# Tuning a nanobody against a tRNA-binding domain-containing protein

The target is a tRNA-binding domain-containing protein from Actinomycetota.

Target sequence: MADLIVGRVLEVSDHPGSRAPSYLVRLDLGGRGEREAQMEPGDYSKDELVGTLLVVSVEDGEPIVLAARSHGGPRLVRPDADVDPGTLVA

Starting nanobody (numbered sequentially, like the target): DVQLVESGGGLVQPGGSLRLSCAASGRTFSTLAMGWFRQAPGKAREFVVAISWNGKTKDAVSLEGRFTISRDNAKNTVYLQINSLRPEDTAVYYCASGNLGYGPRMAREEGYRYWGQGTLVTVSS

Co-folded model of the target and the binder:
Amino acid sequence: MADLIVGRVLEVSDHPGSRAPSYLVRLDLGGRGEREAQMEPGDYSKDELVGTLLVVSVEDGEPIVLAARSHGGPRLVRPDADVDPGTLVA
Amino acid sequence: DVQLVESGGGLVQPGGSLRLSCAASGRTFSTLAMGWFRQAPGKAREFVVAISWNGKTKDAVSLEGRFTISRDNAKNTVYLQINSLRPEDTAVYYCASGNLGYGPRMAREEGYRYWGQGTLVTVSS
């Protein structure tokens, strides 16, 4: 069973070696420390991601950035208000 | 939650300057984008200027750089410096905050969750 955790985007870079376009996102997960996750860029620029809050799923492997699929690509799952990094989504 | 309170509005002469303040309270003030919007009598509210978590700023091109935003995280305060004031700058000025990064969405009201009640600026002789 995976935990859903709020994270803050600290840094975004292009993911090296990926066949498809991909971002490498460094995240502050509060008490769980800093983690890296891969995400599909969609129409998000790196600048518009830095400093924002989003949700990741954490289990045994790499964190997975949560997104809903739409016709225009992925749309991030995000808090609509100020929430501390590391907050468990229940 | 974040609470936003604007201050510094008042009556000023054309050509003058004014500095507005927006005091924010809450656990994570420094984690959000901050913006200034304004609403003149009988008009829709419009974007003025915003600053991202990491200090990048975006302003409305039509305002010709006369409006400058800055933030002081130690004081949980955002400032709006208004220079070369004109009568058409008369409006209620609102501070706002939201989970936004630098980009076109910073200029749109929809992303701003928290709003102050506004401070009136009147420019007349």
């Amino acid at each position: 069973m995976a935990d859903l955790i709020v994270g803050r985007v600290l840094e975004v870079s292009d993911h090296p070696g990926s066949r498809a376009p991909s971002y490498l996102v460094r995240l502050d997960l509060g008490g769980r420390g800093e983690r890296e996750a891969q995400m599909e860029p969609g129409d998000y620029s790196k600048d518009e991601l830095v400093g924002t809050l989003l949700v990741v799923s954490v289990e045994d492997g790499e964190p997975i950035v949560l997104a809903a699929r739409s016709h225009g690509g992925p749309r991030l799952v995000r808090p609509d208000a100020d929430v501390d990094p590391g907050t468990l989504v229940a | 939650d974040v609470q936003l309170v604007e201050s510094g509005g008042g009556l000023v002469q054309p050509g003058g300057s004014l500095r507005l303040s927006c005091a924010a309270s809450g656990r994570t003030f420094s984690t959000l984008a901050m913006g200034w919007f304004r609403q003149a009598p009988g008009k829709a509210r419009e974007f003025v200027v915003a600053i991202s978590w990491n200090g990048k700023t975006k302003d409305a091109v039509s305002l010709e750089g006369r409006f400058t935003i800055s933030r002081d995280n130690a004081k949980n305060t955002v400032y709006l410096q208004i220079n070369s004031l004109r009568p058409e700058d008369t409006a209620v000025y609102y501070c706002a905050s939201g989970n936004l990064g630098y980009g076109p969405r910073m200029a749109r009201e929809e992303g701003y969750r928290y709003w102050g009640q506004g401070t009136l600026v009147t420019v007349s002789s």

Every structure and binding effect described here is computed, and none is measured.

## Step 1: Arg27 to Leu

The binder's Arg27, in CDR1, forms a salt bridge with the target's Asp84. What's the verdict on leucine here?

Strongly unfavourable, with much weaker predicted binding. No reliable bound arrangement emerges. Leucine cannot pair with a charge, and the starting loop may offer nothing to compensate. The starting sequence remains the working design.

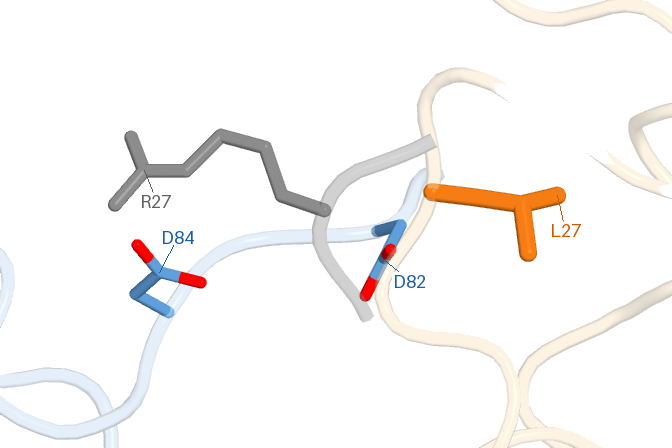
Arg27 to Leu, overlaid on the earlier pose near target Asp82 and Asp84, with the old side chain gray, the new one orange and target residues blue. Dashes in these pictures mark polar contacts in a single prediction; only those that persist from model to model count as bonds in the text.

## Step 2: Thr28 to Arg, Asn99 to Asp, Leu100 to Tyr

In CDR1, Thr28 makes a backbone hydrogen bond to the target's Asp82. In CDR3, Asn99 hydrogen-bonds to the backbone of target Leu53 and Pro79, while Leu100 grazes target Thr52. Suppose all three mutations were present. Would the nanobody become a poorer binder?

Yes, a far poorer one in the prediction, with no dependable pose. Aspartate lacks asparagine's hydrogen-bond donor, which may matter, but no mutation can be blamed individually. All three are dropped.

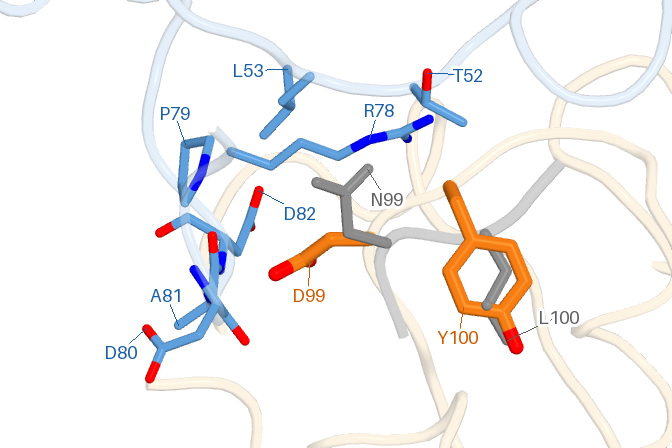
Asn99 to Asp and Leu100 to Tyr, overlaid on the earlier pose near target Thr52, Leu53 and Pro79.

## Step 3: Leu32 to Ala

The binder's Leu32, in CDR1, rests against the target's Asp82. What would you expect from alanine?

Expect much weaker binding. The model cannot place this variant with confidence. With the rest of the loop unchanged, the smaller side chain may leave a gap, and leucine stays.

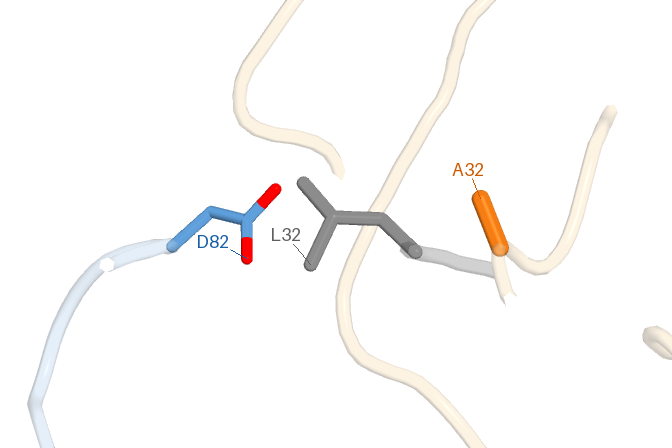
Leu32 to Ala, beside target Asp82.

## Step 4: Tyr114 to Leu

Tyr114, in CDR3, lies against the target's Ala81 and Asp82 and hydrogen-bonds to the latter's backbone. Someone claims that the leucine variant beats the working design. Do you agree?

You should: it is predicted to bind better. Leu114 makes no lasting contact with the target, so its contacts don't explain the gain. Perhaps removing the ring lets neighbouring residues settle. This becomes the working design.

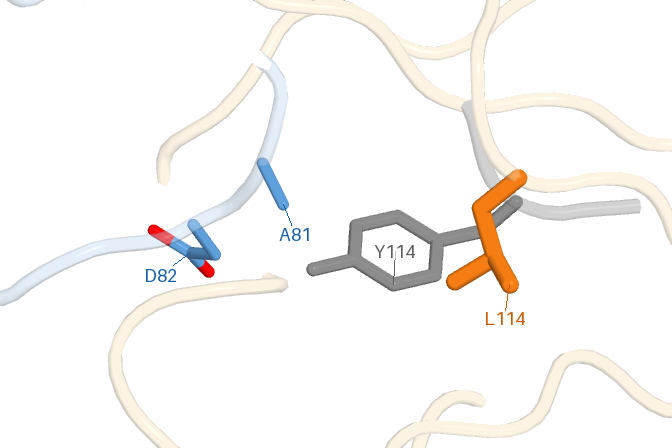
Tyr114 to Leu, with target Ala81 and Asp82.

## Step 5: Leu32 to Met

The binder's Leu32 now touches both Leu53 and Asp82 of the target. How does methionine fare?

Very unfavourably, with a large drop in predicted binding. Met32 meets target Ala81 and Asp82 but leaves Leu53. The binder's Trp53 and Arg105 gain contacts, while its Thr31 and Tyr102 lose backbone hydrogen bonds to target Arg8 and Asp47, respectively. The longer side chain seems to shift the whole fit, and it is discarded.

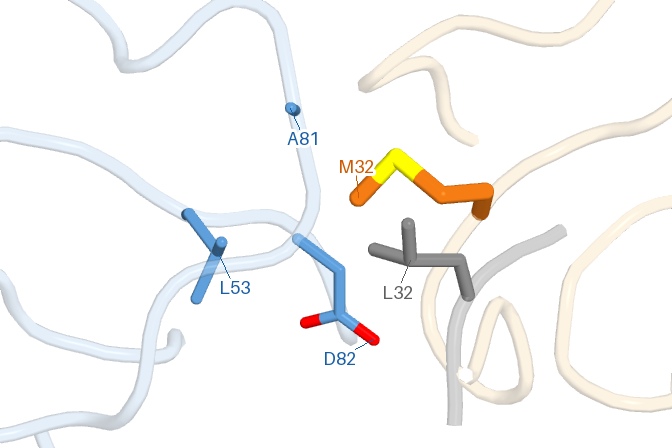
Leu32 to Met, among target Leu53, Ala81 and Asp82.

## Step 6: Tyr102 to Phe

Tyr102, in CDR3, leans on the target's Asp47 and forms backbone-to-backbone hydrogen bonds with Asp47 and Glu48, in a helix. Suppose it were phenylalanine. Would binding suffer?

No, predicted binding is about as good as before. Phe102 keeps the same contacts, suggesting that the hydroxyl adds little. Elsewhere, the binder's Arg27 loses its salt bridge to target Asp84 at no evident cost. The working design keeps tyrosine.

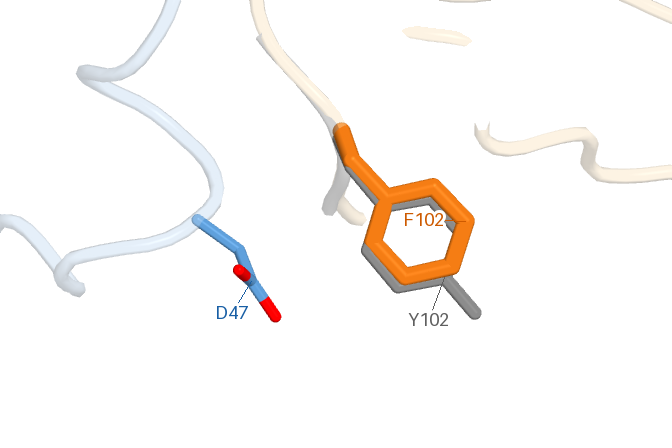
Tyr102 to Phe, beside target Asp47.

## Step 7: Asn99 to Pro

The binder's Asn99 sits against target Leu53 and hydrogen-bonds to the backbone of that residue and Pro79. What would you expect from proline?

Expect far weaker binding, with no convincing complex. Proline cannot donate hydrogen bonds and restricts the backbone, so it probably both removes an anchor and distorts CDR3. Asn99 stays.

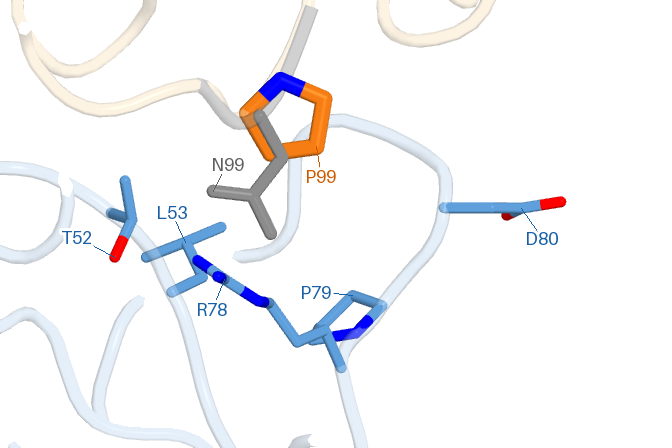
Asn99 to Pro, overlaid on the earlier pose near target Leu53 and Pro79.

## Step 8: Glu109 to Pro

Glu109, further along CDR3, has no persistent contact with the target. Would you agree that proline here makes a better binder?

The prediction disagrees; the two are about equal. Pro109 also stays clear of the target, which probably explains why proline is tolerated here. The mutation is not kept.

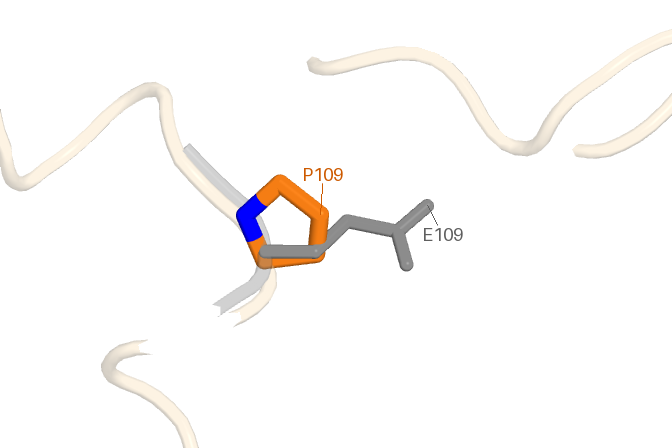
Glu109 to Pro, with no target residue close enough to draw.

## Step 9: Phe29 to Asp

Phe29, in CDR1, only brushes the target's Asp82. What's the verdict on aspartate?

Favourable: predicted binding improves. The contacts don't account for this. Asp29 sits near the like charge of target Asp84, and the binder's Arg27 and Arg105 lose salt bridges to target Asp84 and Asp43, respectively. Shedding the bulky ring may matter more than adding the charge. Asp29 joins the working design.

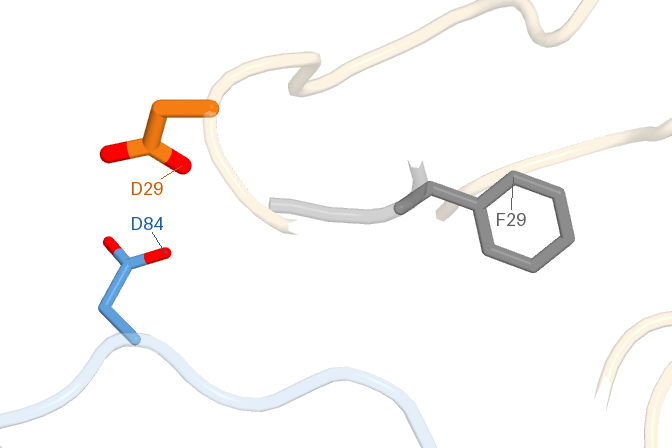
Phe29 to Asp near target Asp84, with the old binder overlaid on the new pose.

## Step 10: Leu32 to Lys

The binder's Leu32 still contacts target Leu53 and Asp82. Suppose lysine took its place. Would the nanobody bind more poorly?

Yes, much more poorly, according to the model. Despite the nearby aspartate, Lys32 finds no stable partner. The binder's Arg113 gains a hydrogen bond to the backbone of target Asp80, but its Asn99 loses the one to Pro79. A long, charged side chain apparently fits badly here, so leucine remains.

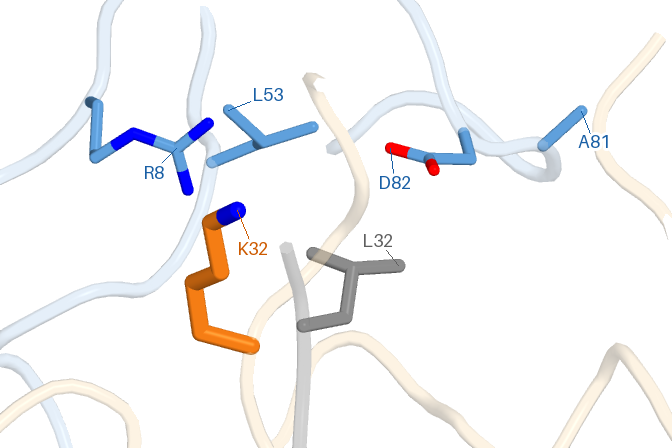
Leu32 to Lys, with target Arg8, Leu53, Ala81 and Asp82.

## Step 11: Gly101 to Leu

Gly101, in CDR3, makes a backbone-to-backbone hydrogen bond with the target's Glu48. What would you expect from leucine?

Expect a large loss of binding. No trustworthy pose is found. The binder's main chain comes close to the target here, likely leaving no room for leucine. Glycine is retained.

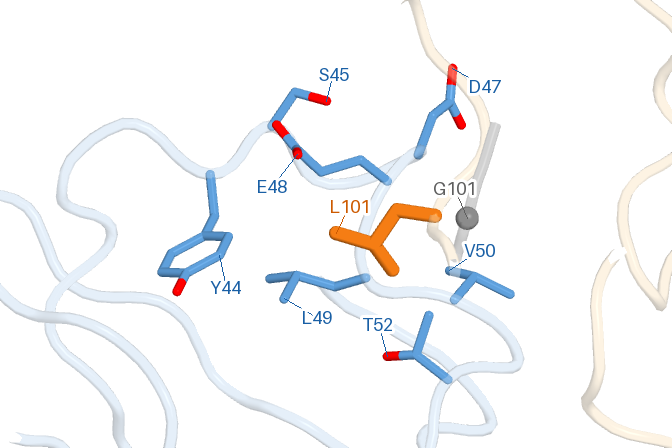
Gly101 to Leu, overlaid on the earlier pose near target Asp47, Glu48, Val50 and Thr52.

## Step 12: Leu32 to Phe, Leu100 to Asp, Arg105 to Tyr

The binder's Leu32 touches target Leu53 and Asp82, its Leu100 skims Thr52, and its Arg105, in CDR3, forms a salt bridge with Glu48. Is it fair to claim that this triple mutant binds better?

No, it is predicted to bind far worse and has no clear docking position. Crowding at 32, an added negative charge and the missing salt bridge are all possible causes that this step cannot separate. None of the mutations is kept.

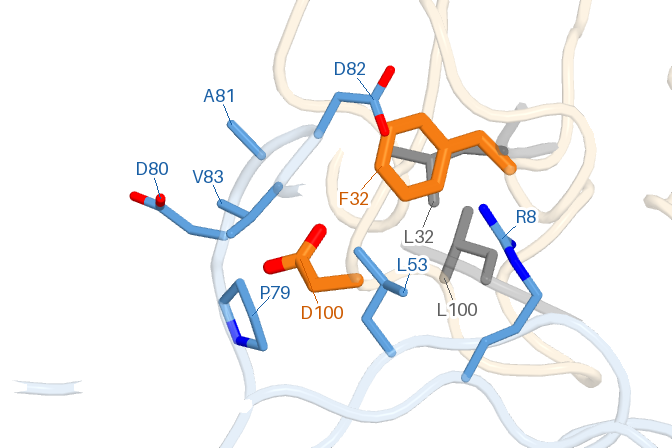
Leu32 to Phe and Leu100 to Asp, overlaid on the earlier pose near target Arg8, Leu53 and Asp82.

## Step 13: Gly101 to Ala

The binder's Gly101 bonds through its backbone to target Glu48, and alanine adds only a methyl group. What's the verdict?

Strongly unfavourable: predicted binding falls sharply, and the pose is uncertain. Either even a methyl is too large, or the loop needs a backbone shape that only glycine adopts easily. Gly101 stays.

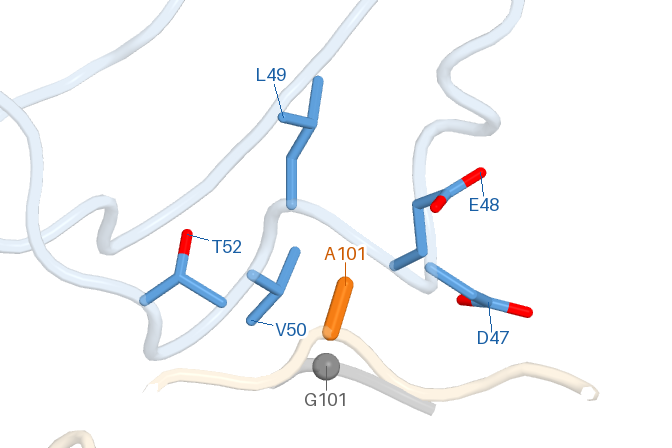
Gly101 to Ala, overlaid on the earlier pose near target Asp47, Glu48 and Thr52.

## Step 14: Arg27 to Leu, Asp29 to Gly, Leu32 to Ala

In CDR1, Arg27 now barely reaches the target's Asp84, Asp29 lies near that same acid, and Leu32 contacts target Leu53 and Asp82. Suppose all three were changed. Would this be a poorer binder?

No, a better one in the prediction, and it becomes the working design. Leu27 nestles against target Asp82 and Val83, while the backbones of Gly29 and Ala32 hydrogen-bond to Asp84 and Asp82, respectively. The binder's Thr28 gains hydrogen bonds to Asp84, and its Ser30 a backbone bond to target Arg8. In CDR3, Gly101 and Arg105 lose their bonds to target Glu48.

Leu27 and Ala32 each did badly alone in the starting sequence. Here, glycine's flexibility and the smaller side chains may let CDR1 lay its backbone against the target's acidic loop. The credit belongs to the combination in this background.

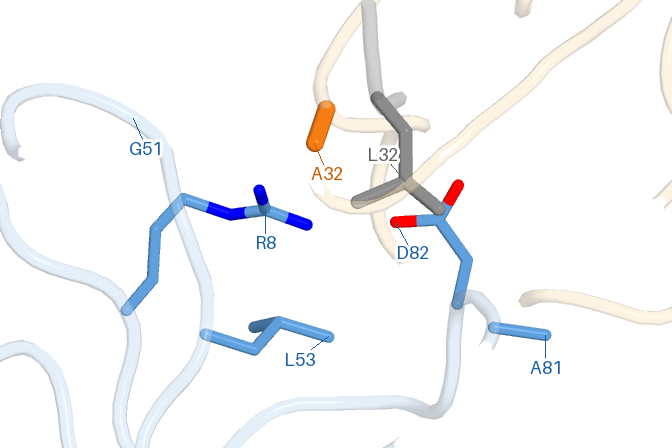
Leu32 to Ala, among target Arg8, Leu53, Ala81 and Asp82.

## Step 15: Gly101 to Asp

The binder's Gly101 now lightly touches target Asp47, Glu48, Val50 and Thr52. What would you expect from aspartate?

Expect much weaker binding, again without a credible pose. Repulsion from the target's acids may contribute, but uncharged leucine and alanine also did badly, which points to space or backbone shape. Glycine remains.

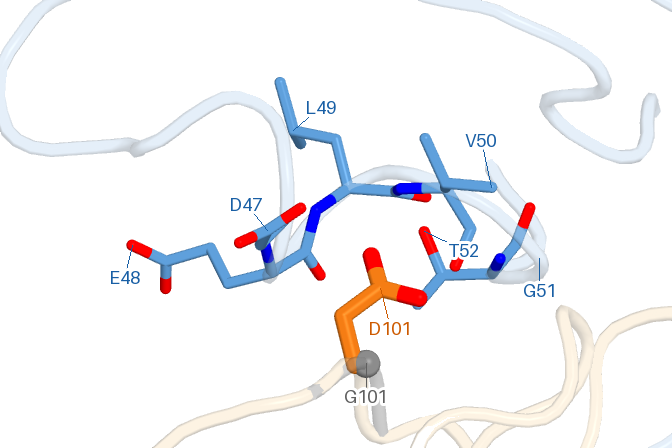
Gly101 to Asp, overlaid on the earlier pose near target Asp47, Glu48, Val50 and Thr52.

## Step 16: Ser30 to Ile, Ser97 to His, Leu100 to Phe

Ser30, in CDR1, hydrogen-bonds through its backbone to target Arg8. In CDR3, Ser97 and Leu100 just graze target Asp82 and Thr52, respectively. Would you accept the claim that these mutations improve binding?

The model rejects it: binding is far worse, and no pose is well supported. Each replacement is bulkier, so crowding is plausible, though its source is unclear. All three are set aside.

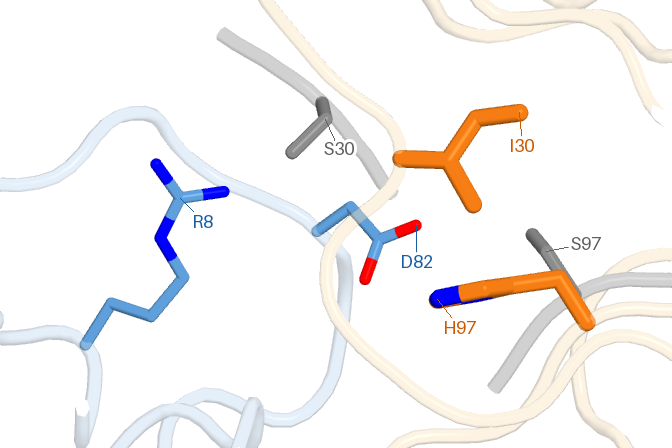
Ser30 to Ile and Ser97 to His, with target Arg8 and Asp82.

## Step 17: Ser30 to Tyr, Ser97 to Asp, Tyr102 to Phe

The binder's Ser30 bonds to target Arg8, its Ser97 brushes Asp82, and its Tyr102 rests on Asp47 with a backbone hydrogen bond. What's the verdict on this trio?

Very unfavourable, with far weaker predicted binding. Tyr30 and Phe102 keep their backbone bonds, though the ring at 102 no longer rests on Asp47. Asp97 presses against the like-charged target Asp82, and the binder's Arg105 nears target Arg78. Repulsion is a reasonable suspect, especially as Phe102 alone was neutral earlier, but it is not isolated. The working design is unchanged.

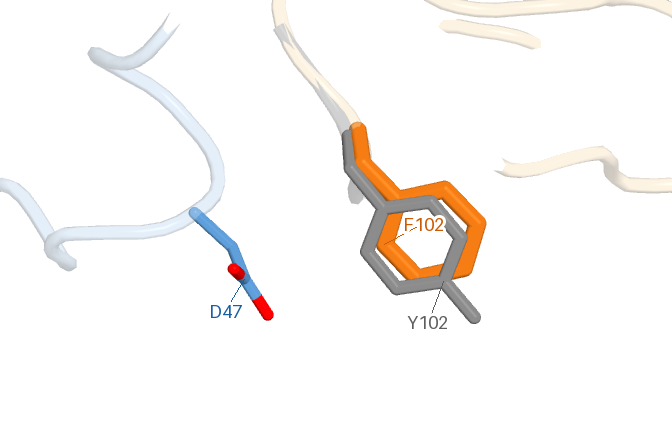
Tyr102 to Phe, next to target Asp47.

## Step 18: Leu27 to Ile, Asn99 to His, Tyr102 to Asn

The binder's Leu27 lies against target Asp82 and Val83, its Asn99 bonds to the backbone of Leu53 and Pro79, and its Tyr102 contacts Asp47. Suppose all three mutations were made. Would binding be poorer?

Yes, far poorer in the prediction, with no settled complex. The result fits the earlier losses on replacing Asn99, but either of the other mutations could contribute. None is carried forward.

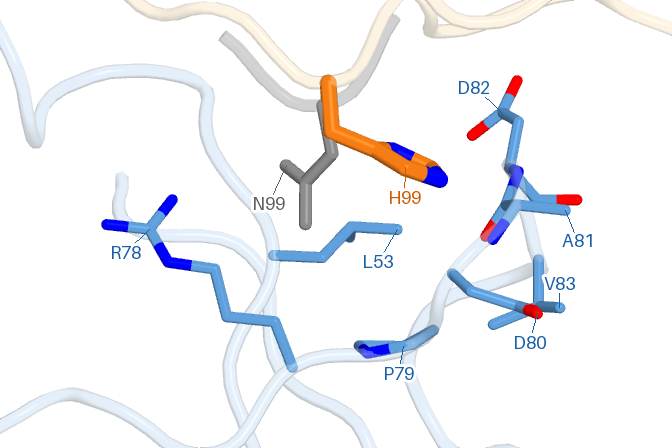
Asn99 to His, among target Leu53, Arg78, Pro79 and Asp80.

## Step 19: Tyr102 to Arg

The binder's Tyr102 holds target Asp47 through side-chain packing and a backbone hydrogen bond. What would you expect from arginine?

Expect weaker binding. Arg102 makes backbone bonds with target Asp47 and Glu48, but it forms no salt bridge and loses the packing. An aromatic ring seems more useful here than an opposite charge, so tyrosine stays.

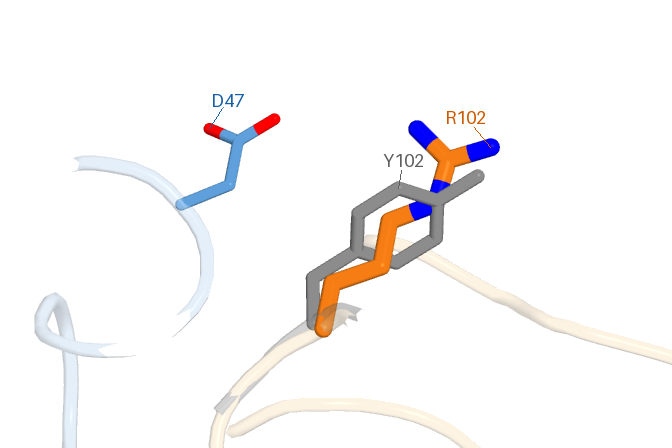
Tyr102 to Arg, beside target Asp47.

## What this target wants

The best design is the one from step 14. It differs from the start by Arg27 to Leu, Phe29 to Gly, Leu32 to Ala and Tyr114 to Leu, and it is predicted to bind far better, with a confidently modelled interface.

Final sequence: DVQLVESGGGLVQPGGSLRLSCAASGLTGSTAAMGWFRQAPGKAREFVVAISWNGKTKDAVSLEGRFTISRDNAKNTVYLQINSLRPEDTAVYYCASGNLGYGPRMAREEGYRLWGQGTLVTVSS

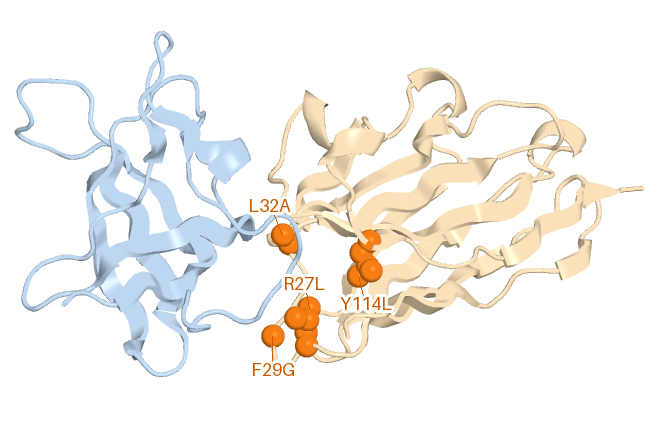
The final complex, with the target pale blue, the binder pale orange and side chains that differ from the start as orange spheres.

In CDR1, the predictions favour a compact loop that offers its backbone to the target's Asp82, Asp84 and Arg8. Leu27 and Thr31 supply packing, and Thr28 adds hydrogen bonding. Leu27, Gly29 and Ala32 are best treated as a set.

In CDR2, Trp53 covers the target's Arg8, Leu10, Val50 and Gly51, Asn54 touches Val50, and Lys56 pairs with Asp47. These binder positions were never mutated, so their importance is inferred from the modelled contacts alone.

In CDR3, the predictions favour asparagine at 99 to bond with the backbone of target Leu53 and Pro79, glycine at 101, and an aromatic ring at 102 against target Asp47. The binder's Arg113 pairs with target Asp80, and leucine is preferred to tyrosine at 114.

The predictions argue against any side chain at binder position 101, proline at 99, long side chains at 32 and, less certainly, an acid at 97. Although much of the site is acidic, lysine at 32 and arginine at 102 both lower predicted binding. Close fit and backbone hydrogen bonds appear to count for more than added positive charge.